# Mutating a nanobody against a Phaeodactylibacter nucleotidyl transferase domain protein

The target is a polymerase nucleotidyl transferase domain-containing protein from Phaeodactylibacter, possibly represented here by just one domain.

Target sequence: MEHSIFETNRTALQSICEKYRVSKLFAFGSVTTARFDYDKSDLDLMVELEHMPPIQKGEYLMAIWNELEQLFGRKVDLLTDQPIQNPYFRSEVFSTRQLIFDGQRKEVSC

Starting nanobody: QVQLQESGGGLVQAGGSLRLSCAASGSIFDDDLMGWYRQAPGKEREFVAAIDSDGDTKYADSVKGRFTISRDNAKNTVYLQMNSLKPEDTAVYYCAVLRFGGRLSAYWGQGTQVTVSS

Modelled complex:
Amino acid sequence: MEHSIFETNRTALQSICEKYRVSKLFAFGSVTTARFDYDKSDLDLMVELEHMPPIQKGEYLMAIWNELEQLFGRKVDLLTDQPIQNPYFRSEVFSTRQLIFDGQRKEVSC
Amino acid sequence: QVQLQESGGGLVQAGGSLRLSCAASGSIFDDDLMGWYRQAPGKEREFVAAIDSDGDTKYADSVKGRFTISRDNAKNTVYLQMNSLKPEDTAVYYCAVLRFGGRLSAYWGQGTQVTVSS
């Protein structure tokens, strides 16, 4: 087991997600496997935001993107919640993704 | 798949005005934002203004009240009217198209120099 890059940065990651009203953040692709190269690999993430006007959503997504790259010190490929058109990529994303932040757990006691 | 061409930069005296234009070619989606960023020497690129396809706008505090962004959807062109210019506005101004549906993407023009002399 390696320490997760997400656990190592948990406090800062949570702060970014709360600031920009992230409802869910997922990791997918190589970072979810033993093949992840901490020196070389891009970080593949998928983000869902709370509902907001499009101009606010765009501002927040760009800010999240920049702050995640600064936090993790590497290129981040950031997907949004729009439908994925390529069926092979869609299947890969949804079959490998792992939830790394859930903003709604704090609002709803299960 | 988006190419951007800026024009309208130049040298102007403090208190003066310039109008920047940015023509976009390629596929522009309804959810795309068009906007302007600027970068002064030795500083980080900073947000100036953005406009969506519905005409909603947002401005950086440093330019609000002096700059106006507008958009011609038929020509896929965005404009930045810059009034009451200050030496602090001196920078390379970049047009941007921000695409946040699906994979986040940013498309940038090559930039146009704006120099405001005192």
């Amino acid at each position: 087991m390696e320490h997760s890059i997400f656990e190592t940065n948990r406090t800062a990651l949570q702060s970014i997600c709360e600031k920009y009203r992230v409802s869910k953040l997922f990791a997918f692709g190589s970072v979810t496997t033993a093949r992840f190269d901490y020196d070389k690999s891009d970080l593949d993430l998928m983000v869902e935001l709370e509902h907001m006007p499009p101009i606010q959503k765009g501002e927040y997504l760009m800010a999240i993107w920049n702050e995640l790259e600064q936090l993790f010190g590497r290129k981040v490929d950031l997907l949004t919640d729009q439908p994925i058109q390529n069926p092979y990529f869609r299947s890969e994303v949804f079959s490998t993704r792992q939830l790394i932040f859930d903003g709604q757990r704090k609002e709803v006691s299960c | 798949q988006v190419q951007l061409q800026e024009s309208g930069g130049g040298l102007v005296q403090a208190g003066g005005s310039l109008r920047l234009s940015c023509a976009a070619s390629g596929s522009i989606f309804d959810d795309d934002l068009m906007g302007w960023y600027r970068q002064a020497p030795g500083k980080e690129r900073e947000f100036v203004a953005a406009i969506d396809s519905d005409g909603d706008t947002k401005y950086a505090d440093s330019v609000k009240g002096r700059f106006t962004i507008s958009r011609d959807n038929a020509k896929n062109t965005v404009y930045l009217q810059m009034n009451s210019l200050k030496p602090e506005d001196t920078a390379v101004y970049y047009c941007a198209v921000l695409r946040f549906g699906g994979r986040l993407s940013a498309y940038w023009g090559q930039g146009t120099q704006v120099t405001v002399s005192s």

The site has a helical face, including target I55, G58, E59, L61, M62 and W65, beside a strand (D77 to L79) and a loop (T80 to I84). Numbering is sequential along each chain and follows no antibody scheme, and "position" always refers to the nanobody.

All structures and binding changes here are computational predictions, not experimental observations. Each candidate is made from, and compared with, the working design, meaning the best so far.

## K to N at position 58 and R to Q at position 103

The modelled interface holds level, and the starting nanobody remains the working design. In CDR2, N58 replaces a salt bridge to target E59 with a hydrogen bond. In CDR3, Q103 does likewise at target D77, adds contact with L79 and removes a positive charge near K75. These gains may offset the lost charge pairs.

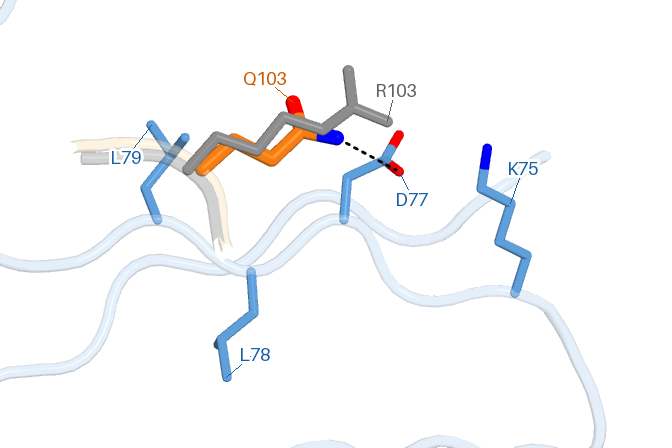
R to Q at position 103 near target K75, D77 and L79, with the old side chain gray, the new one orange and target residues blue. Only one of the repeated predictions is pictured each time, with dashes for its possible hydrogen bonds; the text goes by what most predictions agree on, which may be fewer bonds.

## L to T at position 104

This mutation is predicted to impair binding and is dropped. L104 in CDR3 lies against target L61, W65 and L78, and its backbone hydrogen-bonds to that of L78. With threonine, the nanobody cannot be placed reliably. A shorter, more polar side chain probably covers this hydrophobic patch poorly.

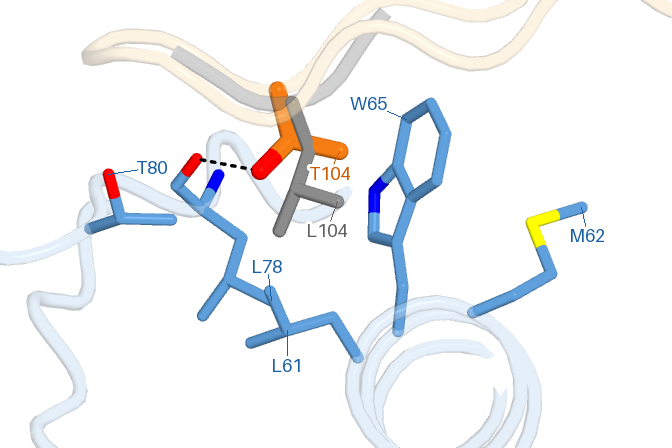
L to T at position 104, with target L61, W65 and L78.

## T to I at position 57

Predicted binding is essentially unchanged, so threonine stays. Either side chain at this CDR2 position only grazes target I55, which probably leaves little for a more hydrophobic group to bury.

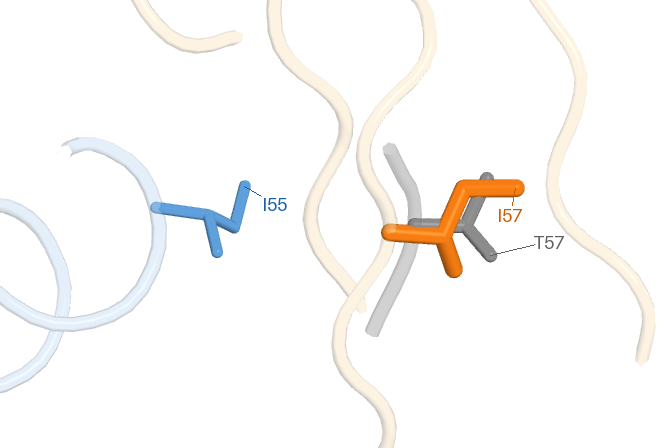
T to I at position 57, beside target I55.

## L to I at position 33 and L to N at position 104

The calculation strongly disfavors this candidate, which is discarded. L33 in CDR1 normally rests on target I55 and G58, while nanobody L104 covers the hydrophobic patch. The new binding geometry is uncertain. Polar asparagine is a likely burden, given the threonine result, but isoleucine may contribute.

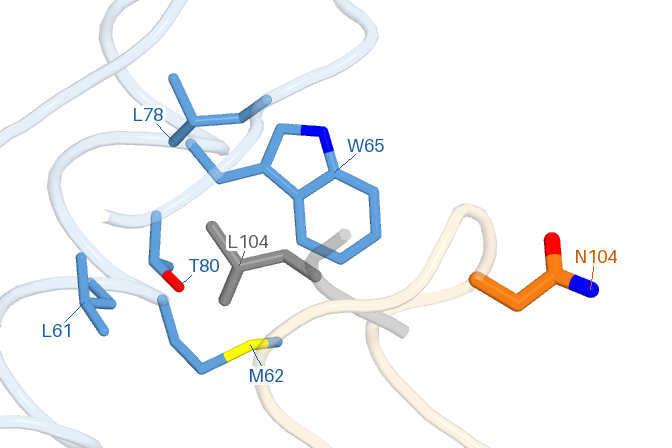
L to N at position 104, overlaid on the working design's pose near target L61, W65 and L78.

## L to F at position 98 and G to K at position 102

The modelled interface deteriorates, and neither CDR3 mutation is kept. Originally, nanobody L98 contacts target M62, and nanobody G102 hydrogen-bonds through its backbone to target T80. Both replacements add bulk and could crowd the loop, but there is no dependable structure to show whether they do.

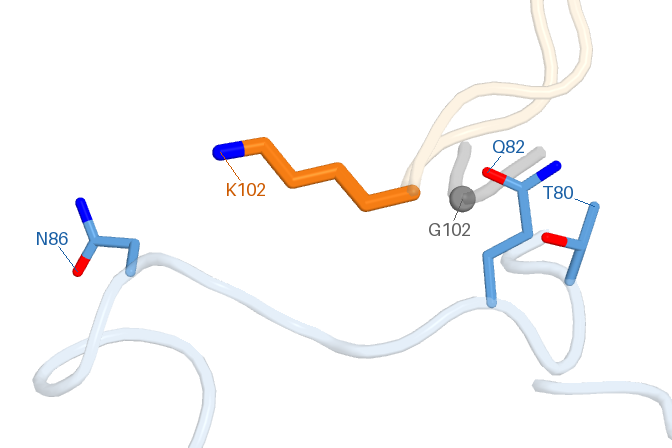
G to K at position 102, with target T80, Q82 and N86.

## A to W at position 106

Tryptophan is predicted to impair binding severely, so alanine remains. The methyl group of A106 in CDR3 sits against target W65, whereas the mutant has no trustworthy placement. A reasonable inference is that the space cannot take an indole ring.

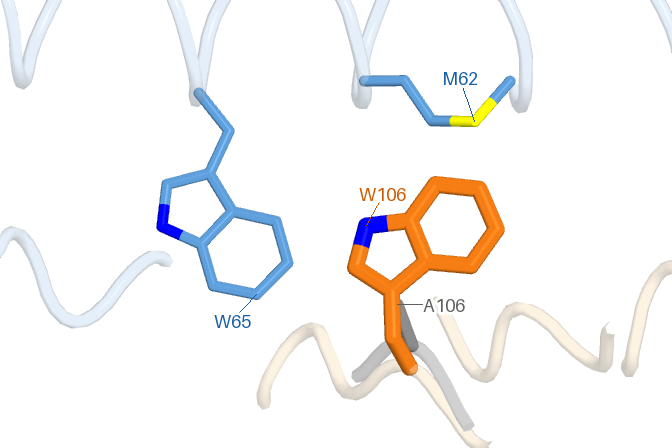
A to W at position 106, facing target M62 and W65.

## I to L at position 51 and S to F at position 105

The calculation is largely indifferent, and the working design stands. Before and after, position 51 in CDR2 only brushes target I55, as position 105 in CDR3 does target W65. Putting an aromatic ring near tryptophan does not guarantee stacking.

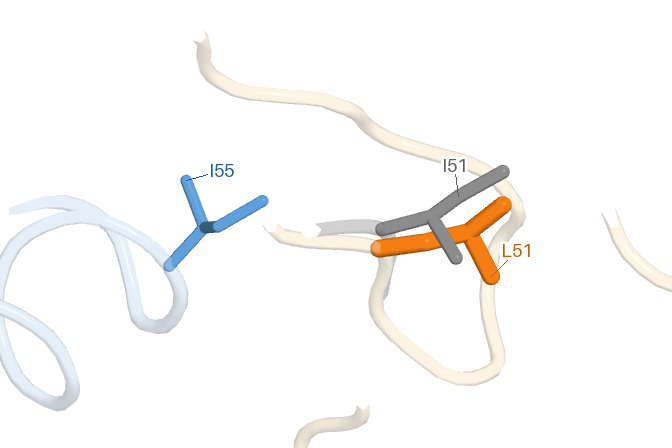
I to L at position 51, near target I55.

## L to Y at position 33 and T to Y at position 57

Predicted binding stays about the same, and the tyrosines are not adopted. Nanobody Y33 preserves leucine's contacts with target I55 and G58 and also reaches E59, while position 57 remains peripheral. There appears to be room for a ring at position 33, with no evident benefit.

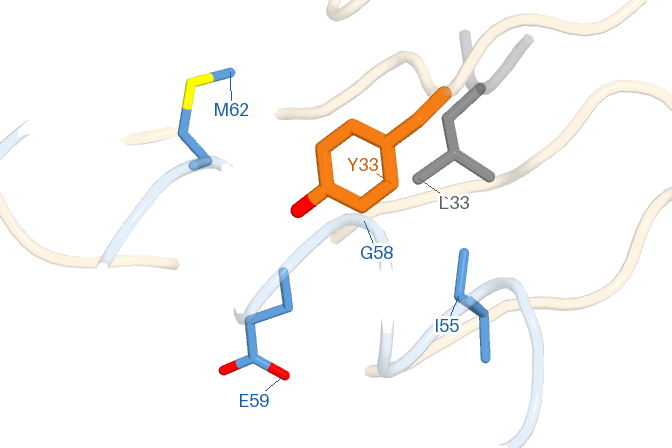
L to Y at position 33, with target I55, G58 and E59.

## K to R at position 58 and S to R at position 105

The modelled interface improves, and this candidate becomes the working design. Nanobody R58 keeps lysine's packing on target I55 and E59 and the salt bridge to E59, and adds contact with Q56. Position 105 still only skims target W65, while framework Y37 now meets target M62. The broader reach of arginine at position 58 may help, but the two mutations are not tested separately.

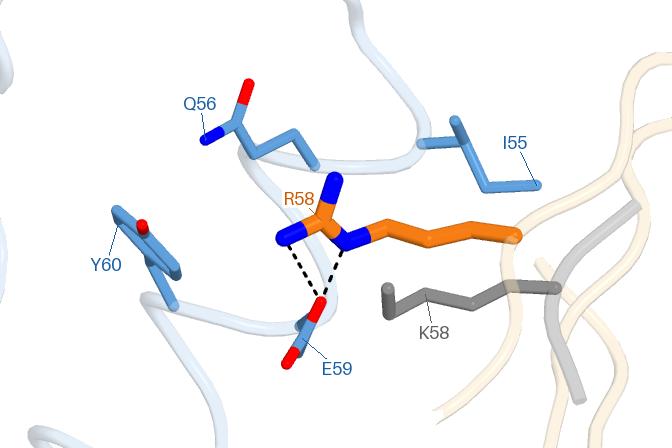
K to R at position 58, with target I55, Q56 and E59.

## G to P at position 102 and A to M at position 106

This pair is disfavored by the calculation and set aside. Proline keeps the backbone-to-backbone hydrogen bond with target T80, loses glycine's other bond there and gains contact with I84. The backbone of nanobody G101 now bonds to target T80. Methionine touches target M62 and W65, as alanine does in the working design. These contacts alone do not explain the decline.

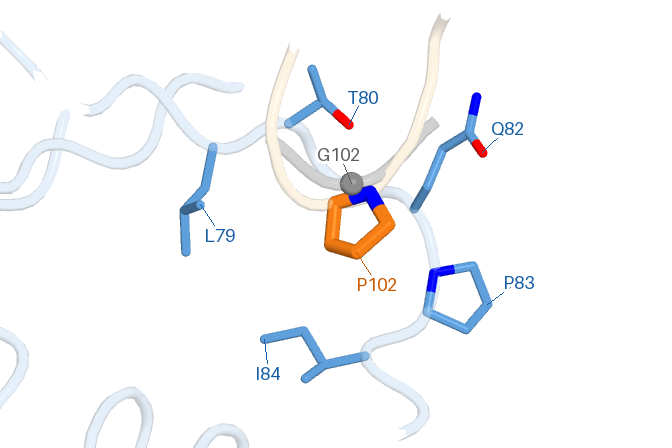
G to P at position 102, with target T80 and I84.

## F to P at position 100 and A to M at position 106

The modelled interface deteriorates sharply, and both mutations are rejected. F100 in CDR3 lies against target G58 and L61 and makes a backbone hydrogen bond to T80. Proline holds no lasting contact, although neighboring G101 takes up a bond to target T80. Methionine keeps alanine's partners, but framework W108 loses target M62. Lost packing at position 100 and crowding at position 106 could both matter.

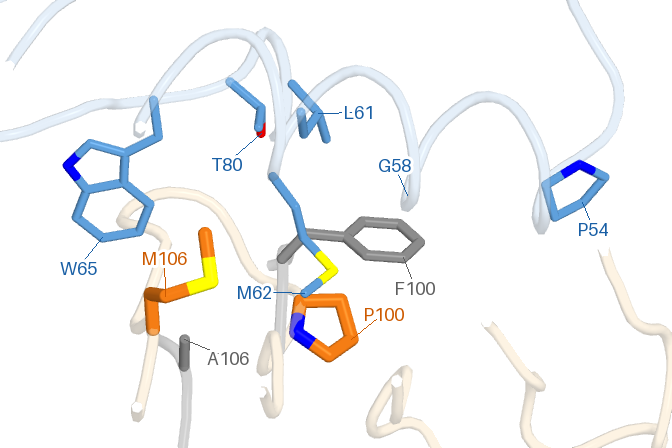
F to P at position 100 and A to M at position 106, with target G58, L61, M62 and W65.

## F to I at position 100 and R to I at position 105

Together these are predicted to improve binding, and both enter the working design. Nanobody I100 gives up target G58 but retains the L61 contact and the backbone bond to T80. Nanobody I105, like the arginine, hardly reaches target W65. A compact hydrophobe may fit position 100 better, but no new contact accounts for the gain, and neither mutation can be credited alone.

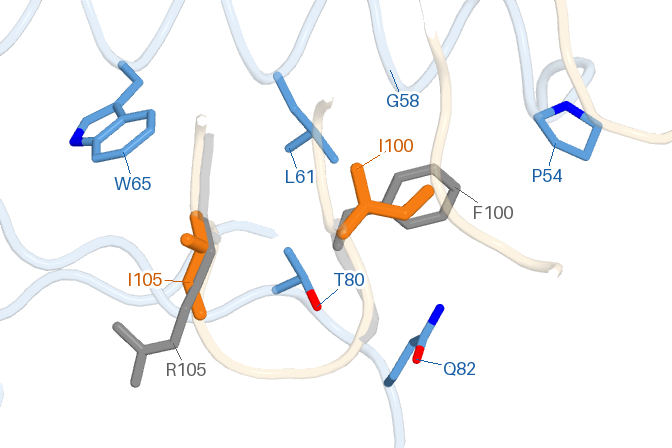
F to I at position 100 and R to I at position 105, with target G58, L61, W65 and T80.

## G to P at position 102

The calculation favors this mutation, and it is carried forward. Of glycine's bonds to target T80, proline retains the one between backbones, while its ring settles against target Q82, P83 and I84. Proline also restricts backbone motion, which may hold CDR3 in a suitable shape. This points to methionine at position 106 as the burden in the earlier pairing, although the background has since changed.

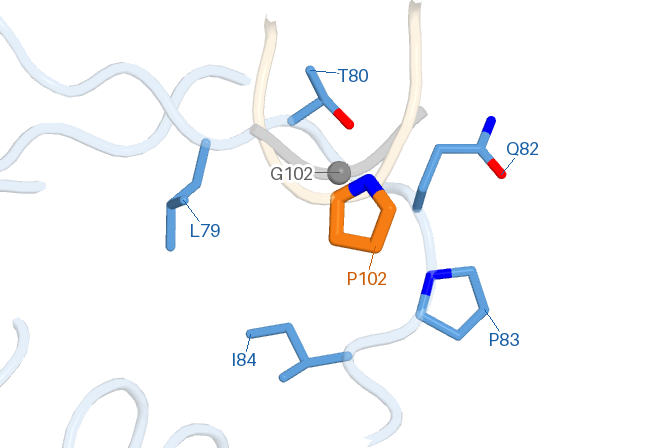
G to P at position 102, beside target T80, Q82, P83 and I84.

## T to P at position 57 and P to K at position 102

This combination is predicted to impair binding greatly and is discarded. Lysine keeps the backbone bond to target T80 but loses the packing on Q82, P83 and I84, and position 57 loses its faint touch on target I55. Nanobody L104 also loses its backbone bond to target L78, and nanobody A106 its contact with target W65. Despite added packing on target E59 and G58, CDR3 seems to sit less well, and either mutation could contribute.

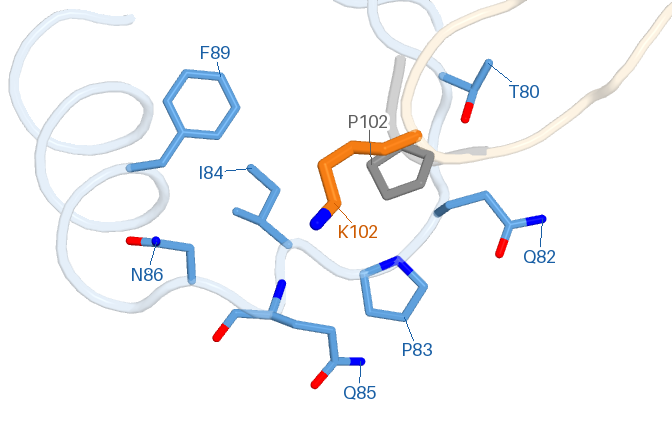
P to K at position 102, with target T80, Q82, P83 and I84.

## F to Y at position 29 and P to A at position 102

The modelled interface is about as good as before, so the working design is retained. Position 29 in CDR1 makes no persistent contact with either ring. Alanine keeps the bond to target T80 and the packing on I84, suggesting that proline's contacts with Q82 and P83 are dispensable.

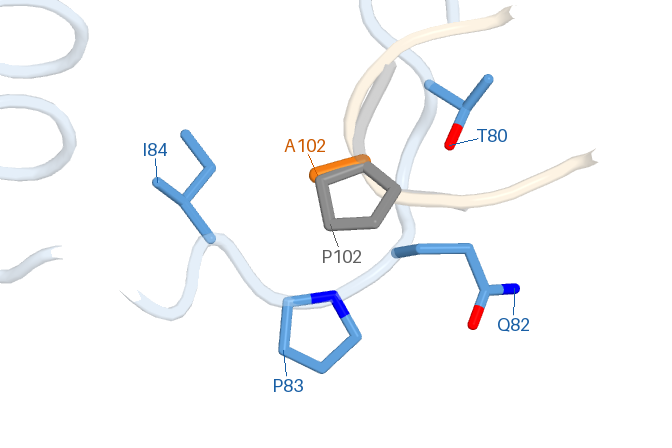
P to A at position 102, with target T80, Q82, P83 and I84.

## T to V at position 57 and R to M at position 58

The calculation shows no clear preference, and neither mutation is adopted. Valine stays at the fringe of target I55. Methionine lies along target Q56 and E59 but loses the I55 contact and the salt bridge. Elsewhere, nanobody A50 loses target I55, while nanobody Y37 gains a hydrogen bond to target E59, and positions 33 and 98 add packing. These adjustments may compensate for the missing charge.

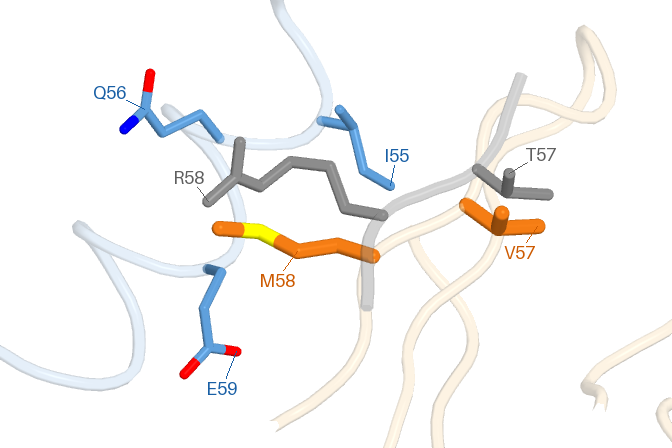
T to V at position 57 and R to M at position 58, with target I55, Q56 and E59.

## I to F at position 100 and R to I at position 103

Here the modelled interface deteriorates, and the candidate is dropped. Phenylalanine keeps target L61 and regains G58. Isoleucine keeps target L79 and reaches F89, but cannot form arginine's salt bridge to D77. Nanobody P102 also loses target Q82 and P83. Leaving the aspartate without a polar partner, which glutamine still supplied, may be costly, as may the reversal at position 100.

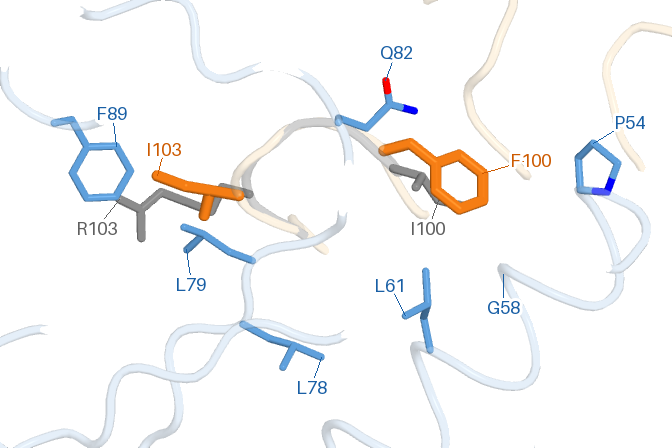
I to F at position 100 and R to I at position 103, with target G58, L61, L79 and F89.

## P to A at position 102 and A to M at position 106

The pair is heavily disfavored by the calculation and is not kept. Alanine again holds target T80 and I84 while releasing Q82 and P83. Methionine still meets target M62 and W65, but among other shifts, framework W108 once more loses target M62. Since alanine at position 102 is tolerated in another pairing, excess bulk at position 106 is the likelier cause.

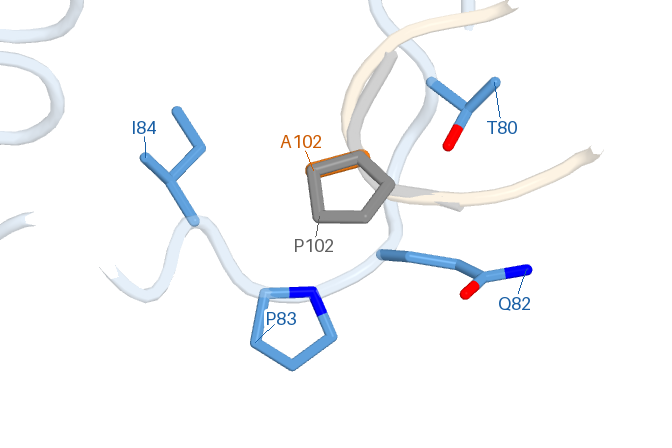
P to A at position 102, near target T80, Q82, P83 and I84.

## L to G at position 33 and T to P at position 57

These mutations are predicted to impair binding, leaving the working design in place. Glycine removes the side chain that rests on target I55, and proline loses threonine's marginal contact with the same residue. Both also alter backbone flexibility, so the cause could be loop shape as well as lost packing.

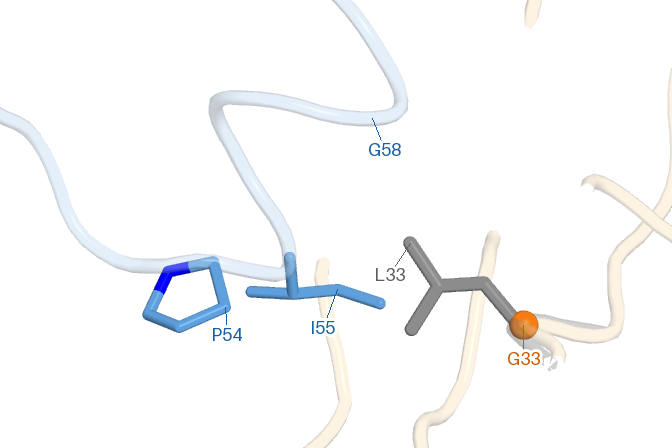
L to G at position 33, with target P54, I55 and G58.

## The final design and what the target wants

The best design carries K to R at position 58, F to I at position 100, G to P at position 102 and S to I at position 105. The calculation strongly favors it over the start, and its interface is predicted with confidence.

Final nanobody: QVQLQESGGGLVQAGGSLRLSCAASGSIFDDDLMGWYRQAPGKEREFVAAIDSDGDTRYADSVKGRFTISRDNAKNTVYLQMNSLKPEDTAVYYCAVLRIGPRLIAYWGQGTQVTVSS

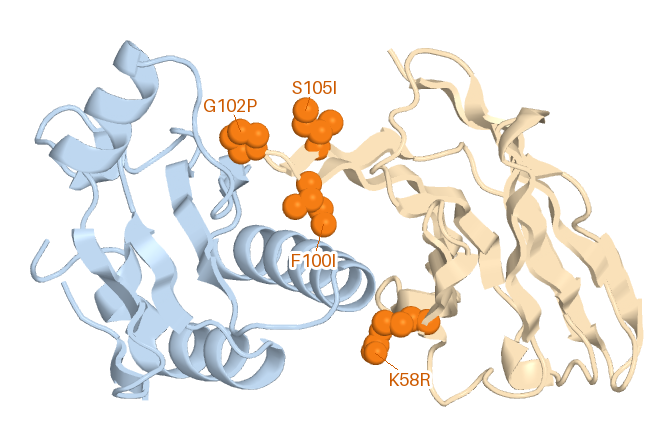
The final complex, with the target pale blue, the nanobody pale orange and side chains that differ from the start as orange spheres.

The predictions favor a CDR3 that combines hydrophobic packing with backbone hydrogen bonds to target L78 and T80. They prefer leucine at position 104, against target L61, W65 and L78, and a small alanine at position 106, against target M62 and W65. Position 100 suits a hydrophobe such as isoleucine on target L61. Position 102 suits proline against the target loop, with alanine apparently tolerated.

Around this core, nanobody L98, Y37 and W108 surround target M62, nanobody L33 and A50 cover target I55, and framework F47 meets target E59. Arginines at positions 58 and 103 pair with target E59 and D77, although candidates that offer these acids hydrogen bonds instead fare comparably. Peripheral positions 57 and 105 accept varied side chains.

The predictions argue most directly against short polar residues at position 104 and bulky ones at position 106. On the weaker evidence of paired mutations, they also discourage proline at positions 57 and 100, lysine at position 102, glycine at position 33 and a purely hydrophobic side chain at position 103.